# A helical minibinder on the proline-rich loops of a cyclophilin-like protein

The surface covered here is a shallow, mostly nonpolar patch, built from the edge of a β-sheet and the loops beside it, with a few charged residues around it. It belongs to a cyclophilin-like fold protein from *Rhodococcus*; the sequence used may be a single domain of that protein. The binder is an 80-residue helical minibinder.

Target sequence: MRPMITGLVVHATAVTAGVTASARDFASLLPATITLHDLGGREKAGPLPRELTDGQDQSSYRAGQLGYWAPRSALASYYREDGFTIPDPGIVMIGEIETGLDAITDADASLIITAA

Starting binder sequence: SREERVETVRRKIANFAKKVENANASQMIAVYGALEYLYRKVQREDFLPGDKAEALRRIEALIAKAKAVLIANGLPEYLQ

On the target, Leu39 and Trp69 lay in strands, while Ala70, Pro71, Arg72, Phe84, Thr85, Pro87, Asp88 and Pro89 sat in loops. Helix 1 of the starting binder ran past Pro87 and Asp88, with Lys12, Phe16 and Lys19 facing them. Helix 2 covered more ground: Gln27 and Ala30 near target Phe84, Ile29 on Leu39, Ala34 on Trp69 and Pro87, Glu36 in a salt bridge with Arg72, and Tyr37 against Ala70, Pro71 and Pro89. Near the binder's C-terminus, Tyr78 touched target His37 and hydrogen-bonded through its backbone to Arg72.

The structures and the binding effects described below were all computed from structural models; none was measured in the laboratory. Each variant was compared with the best design so far, called the reference.

## The Phe84 edge and the Ala70–Pro71–Pro89 patch

The first variant carried Q27R. Gln27, on helix 2 of the binder, lay against the ring of target Phe84. With the starting design as the reference, Q27R was predicted to keep affinity for the target at baseline, so the reference stayed as it was. Arg27 still lay against Phe84, but its positive charge came close to target Arg42, and neighboring Ala30 lost its own contact with Phe84. The kept Phe84 contact may have offset these drawbacks.

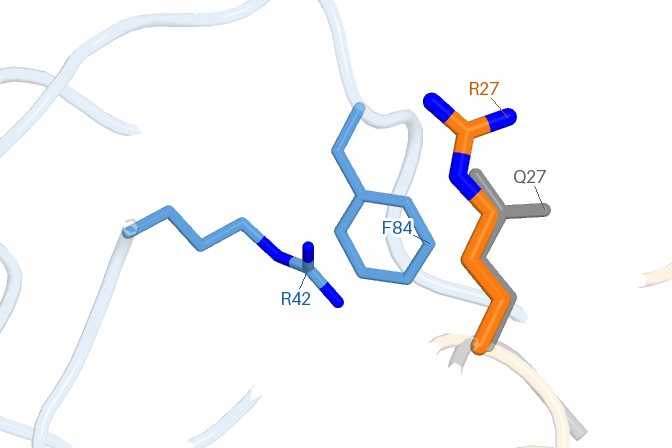
Close-up of Q27R, with the old side chain in gray, the new one in orange, and target residues Arg42 and Phe84 in blue. In every panel, a dashed line is a polar contact in that particular model; only those that persist from model to model count as bonds in the text.

The next variant carried Y37M. Tyr37, further along helix 2, rested on target Ala70, Pro71 and Pro89. The predicted outcome for Y37M was a large loss of affinity, and the mutation was dropped. The model could not place this variant reliably, so its contacts could not be read. Methionine is nonpolar and fairly long but has no aromatic ring, which suggests that the ring mattered against the two prolines.

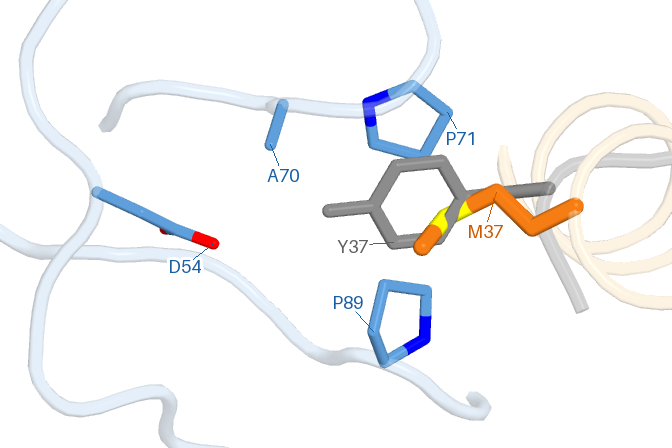
Close-up of Y37M, with target residues Asp54, Ala70, Pro71 and Pro89.

## The binder's C-terminus and the Thr85–Pro87 loop

Q80D changed the last residue of the binder, where Gln80 made only slight contact with target Arg72. The complex formed by the target and the binder bearing Q80D was predicted to be no different in tightness from the reference, which was retained. Asp80 hydrogen-bonded to Arg72 through its backbone, not its side chain. The new acidic group therefore had no modelled contact of its own, which may be why the change was neutral.

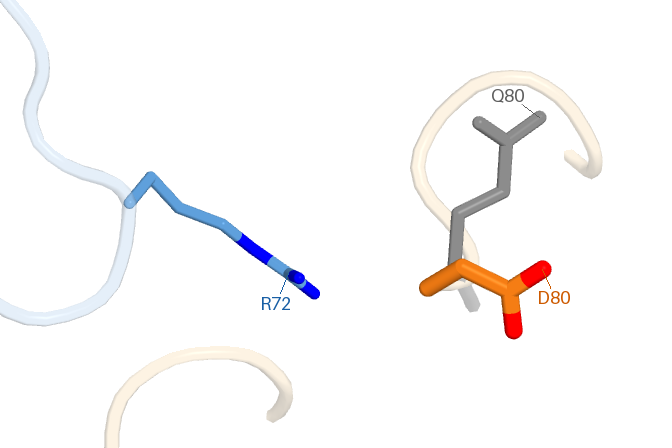
Close-up of Q80D, with target residue Arg72.

K19R came next, on helix 1. Lys19 lay along target Pro87. Against the reference, K19R was predicted to raise affinity for the target, and the variant became the new reference. Arg19 kept the contact with Pro87 and added hydrogen bonds to Thr85, both to its backbone and to the residue's side chain. Both side chains are positively charged, so the likely advantage was arginine's greater capacity for hydrogen bonding.

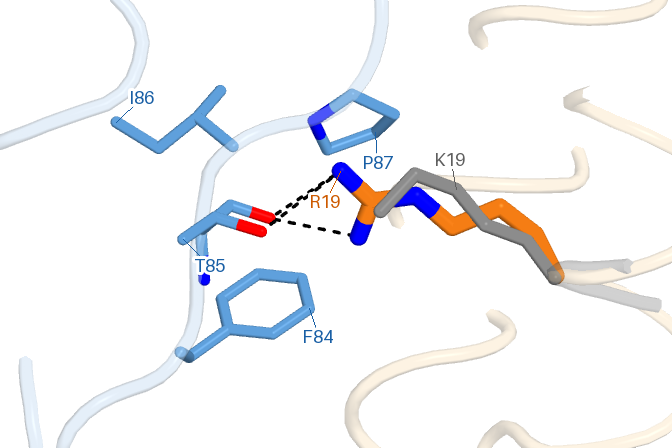
Close-up of K19R, with target residues Phe84, Thr85, Ile86 and Pro87.

## Helix 2 over Pro71 and Trp69

Y37Q returned to the tyrosine that rested on target Ala70, Pro71 and Pro89, this time putting a polar amide there. The predicted outcome for Y37Q was a large loss of affinity, and the reference did not change. Again no dependable placement emerged for the variant. Glutamine has no ring and is a poor match for a nonpolar patch, which probably explains at least part of the loss.

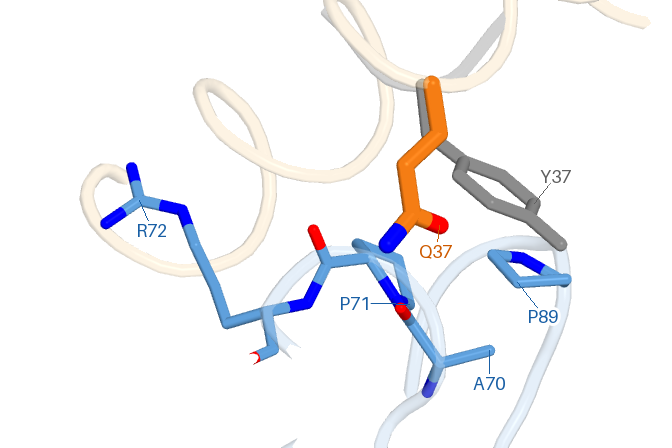
Close-up of Y37Q, laid onto the earlier design's pose, with target residues Ala70, Pro71, Arg72 and Pro89.

A34G changed a small residue in the middle of helix 2. In the reference, Ala34 sat against the target's Trp69. The complex formed by the target and the binder bearing A34G was predicted to be tighter than with the reference, and this variant took over as the reference. Gly34 made only light contact with Trp69, Pro71, Asp88 and Pro89. The gain therefore did not come from a stronger contact at this position; removing the methyl group may simply have relieved crowding.

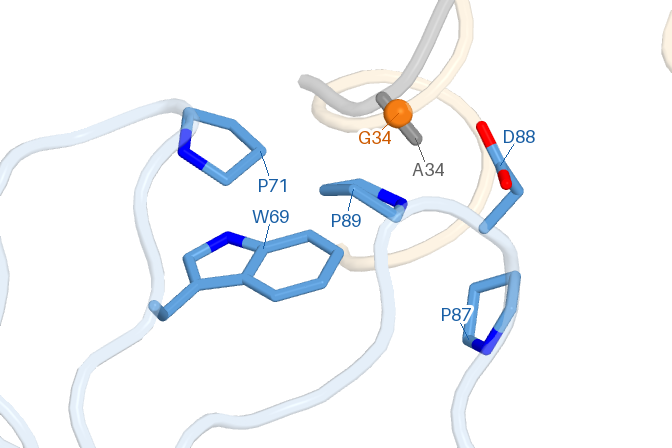
Close-up of A34G, with target residues Trp69, Pro71, Pro87, Asp88 and Pro89.

G34Q then tested a much larger, polar side chain at the same place, where Gly34 only brushed Trp69, Pro71, Asp88 and Pro89. Measured against the new reference, G34Q was predicted to lower affinity for the target by a large margin, and glycine stayed. The model did not settle on a credible arrangement for the variant. Lack of space for a long side chain is the likeliest reason.

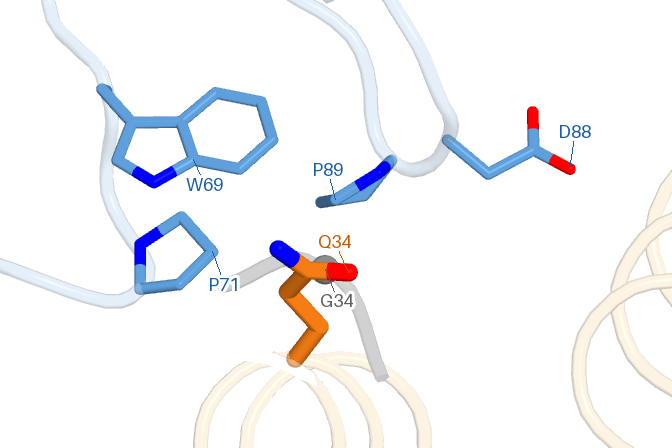
Close-up of G34Q, with target residues Trp69, Pro71, Asp88 and Pro89.

## Around Asp88, Trp69 and Arg72

K12R swapped one positive side chain for another on helix 1. Lys12 lay against target Asp88 and formed a salt bridge with it. The predicted outcome for K12R was no change in affinity, and lysine stayed in the reference. Arg12 remained against Asp88, although the salt bridge was no longer seen. The preserved positive charge beside an acidic residue may account for the neutral result.

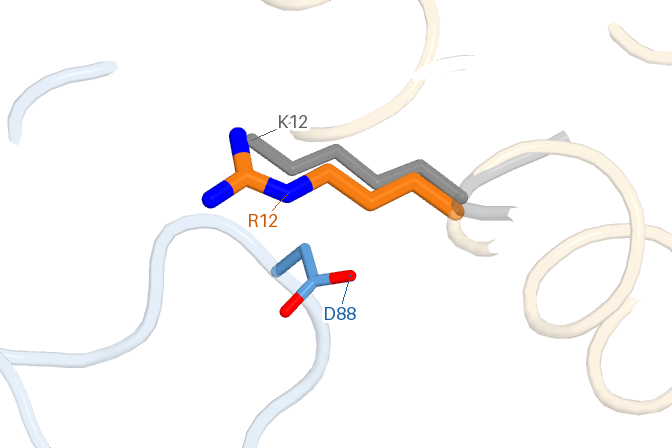
Close-up of K12R, with target residue Asp88.

G34F placed an aromatic ring at the glycine position, again facing Trp69, Pro71, Asp88 and Pro89. The complex formed by the target and the binder bearing G34F was predicted to be much looser than with the reference, so the mutation was not kept. No reliable placement was found here either. Phenylalanine is nonpolar where glutamine is polar, yet both did badly, so size rather than polarity was the probable problem.

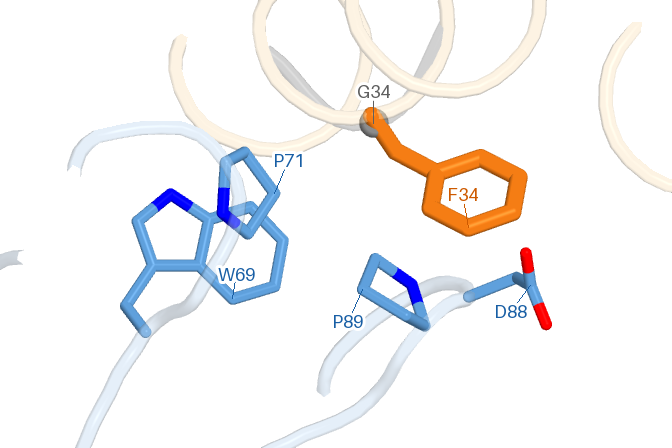
Close-up of G34F, laid onto the earlier design's pose, with target residues Trp69, Pro71, Asp88 and Pro89.

E36R reversed a charge on helix 2. Glu36 formed a salt bridge with the target's Arg72. Relative to the reference, E36R was predicted to keep affinity for the target at baseline, and glutamate remained. Arg36 had no lasting contact with the target. The lost salt bridge had apparently contributed little, perhaps because the new side chain could point away from Arg72.

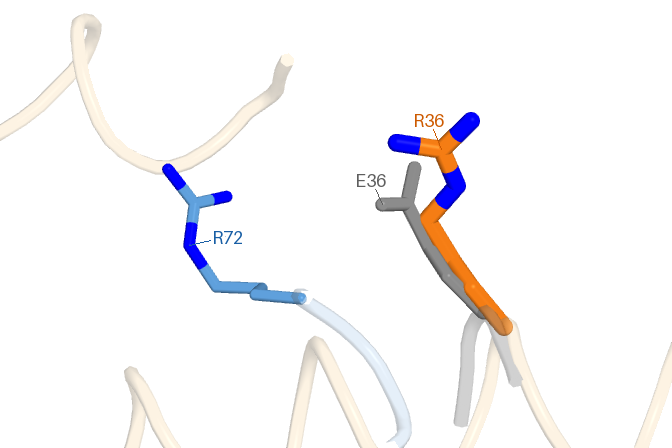
Close-up of E36R, with target residue Arg72.

## The Pro71 end of helix 2

Y37L put a branched, nonpolar side chain in place of the tyrosine on Ala70, Pro71 and Pro89. The predicted outcome for Y37L was a large loss of affinity, leaving the reference unchanged. The variant's modelled position could not be trusted, so there were no contacts to compare. Since leucine is nonpolar, greasiness alone was evidently not enough; the missing aromatic ring is the simplest explanation.

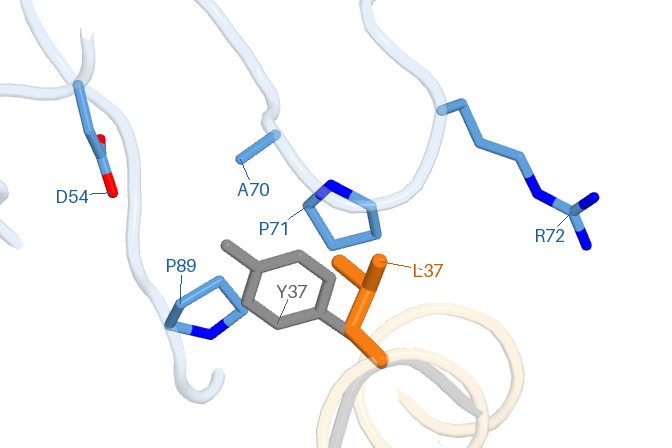
Close-up of Y37L, laid onto the earlier design's pose, with target residues Asp54, Ala70, Pro71, Arg72 and Pro89.

R40F lay one helical turn further on. The side chain of Arg40 hydrogen-bonded to the backbone of target Pro71. The complex formed by the target and the binder bearing R40F was predicted to be far looser than with the reference, and arginine was kept. The model offered no firm placement for the variant. Phenylalanine could not replace the hydrogen bond, but whether that loss or the bulky nonpolar ring did the damage could not be told from this variant alone.

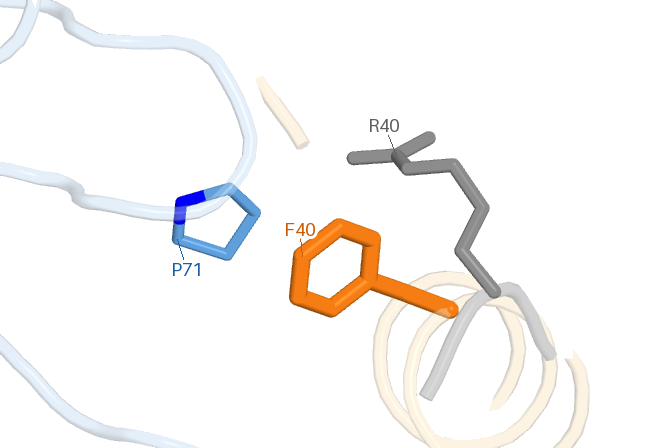
Close-up of R40F, with target residue Pro71.

Y37K tried a long, positively charged side chain against Ala70, Pro71 and Pro89. Set against the reference, Y37K was predicted to lower affinity for the target sharply, and tyrosine stayed. Once more the model gave no pose worth interpreting. Lysine brought length and charge but no ring, and a charge is poorly suited to a nonpolar patch.

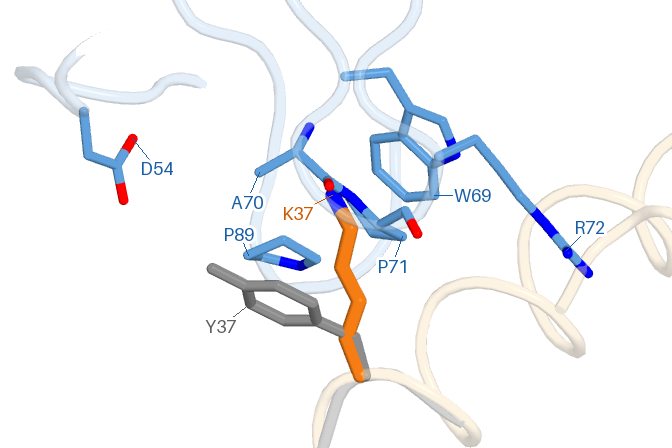
Close-up of Y37K, laid onto the earlier design's pose, with target residues Asp54, Trp69, Ala70, Pro71, Arg72 and Pro89.

## Helix 2 from Phe84 to Pro71

A30P introduced a proline into helix 2, a residue often avoided within helices because it cannot make the usual backbone hydrogen bond. Ala30 sat against target Phe84 and Pro87. The predicted outcome for A30P was a gain of affinity, and the variant became the reference. Pro30 kept both contacts and also reached Trp69. Its larger nonpolar surface, set among two aromatic residues and a proline, probably helped.

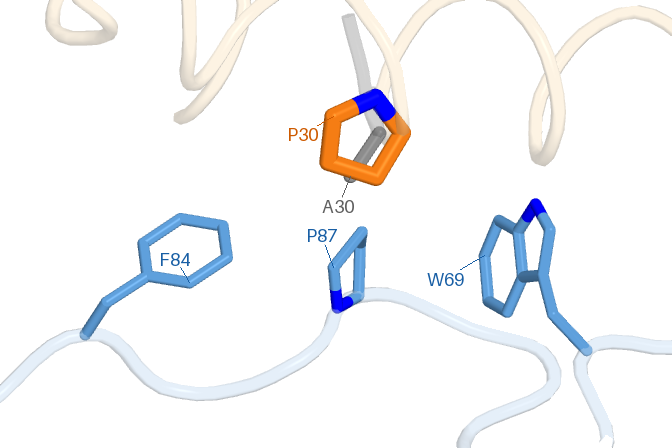
Close-up of A30P, with target residues Trp69, Phe84 and Pro87.

R40Q replaced the arginine that hydrogen-bonded to the backbone of Pro71 with a shorter, uncharged polar residue. The complex formed by the target and the binder bearing R40Q was predicted to be about as tight as with the reference, which was left alone. Gln40 made no lasting contact with the target. The hydrogen bond was thus dispensable in the model, which points to the bulky nonpolar ring as the likelier fault in R40F.

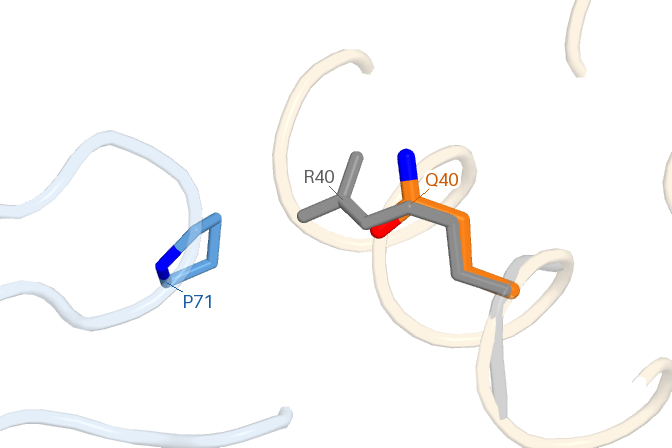
Close-up of R40Q, with target residue Pro71.

Q27L put a nonpolar side chain where Gln27 lay against Phe84. Compared with the reference, Q27L was predicted to lower affinity for the target by a wide margin, and glutamine stayed. Leu27 still touched Phe84, while Pro30 lost its contact with that ring. Q27R had cost Ala30 the same contact without a predicted penalty, so the contacts do not fully explain so large a loss.

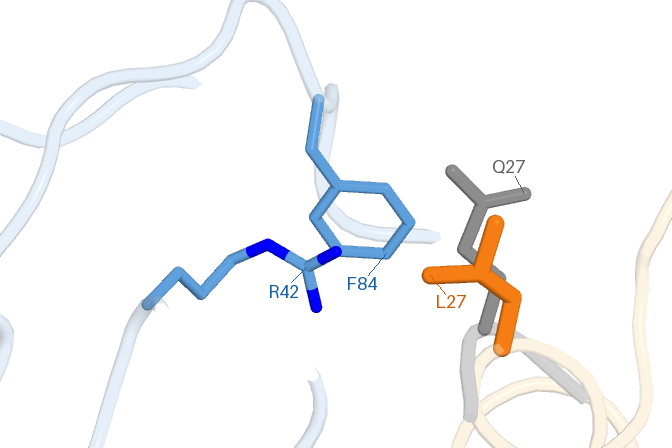
Close-up of Q27L, with target residues Arg42 and Phe84.

The overall best was therefore the design carrying K19R + A34G + A30P, predicted to bind far more tightly than the starting design.

Final binder sequence: SREERVETVRRKIANFAKRVENANASQMIPVYGGLEYLYRKVQREDFLPGDKAEALRRIEALIAKAKAVLIANGLPEYLQ

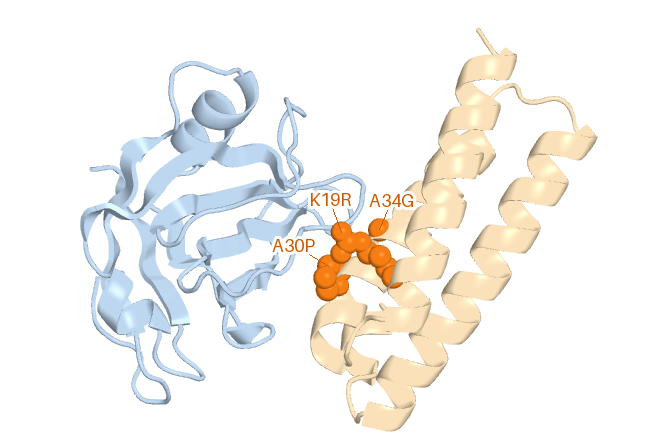
The whole final complex, with the target in pale blue, the binder in pale orange, and the side chains that differ from the start shown as orange spheres.

## What this target wants from a binder

The predictions favored a binder whose second helix lay closely over the nonpolar patch. Position 37 had the clearest requirement: tyrosine, against Ala70, Pro71 and Pro89. Methionine, leucine, glutamine and lysine were all predicted to be much worse, so neither greasiness, length nor polarity made up for the missing ring. Other aromatic residues were not tried.

Position 34 called for the smallest residue. Glycine was predicted to do better than alanine, and both glutamine and phenylalanine did far worse, so bulk was best avoided there. At position 30, proline improved on alanine, with contacts to Trp69, Phe84 and Pro87. At position 19, arginine improved on lysine by adding hydrogen bonds to Thr85 while staying against Pro87.

The polar positions were more forgiving. Lysine and arginine were equivalent at position 12, beside Asp88; position 36 tolerated a reversed charge near Arg72; and position 80 accepted either glutamine or aspartate. Position 40 tolerated arginine or glutamine but not phenylalanine. Position 27 accepted glutamine or arginine but not leucine, for reasons that remained unclear. For both, the predictions favored a polar side chain over a nonpolar one.

Phe16, Ile29 and Tyr78 also touched the target in the final model but were never varied, so their importance remained untested.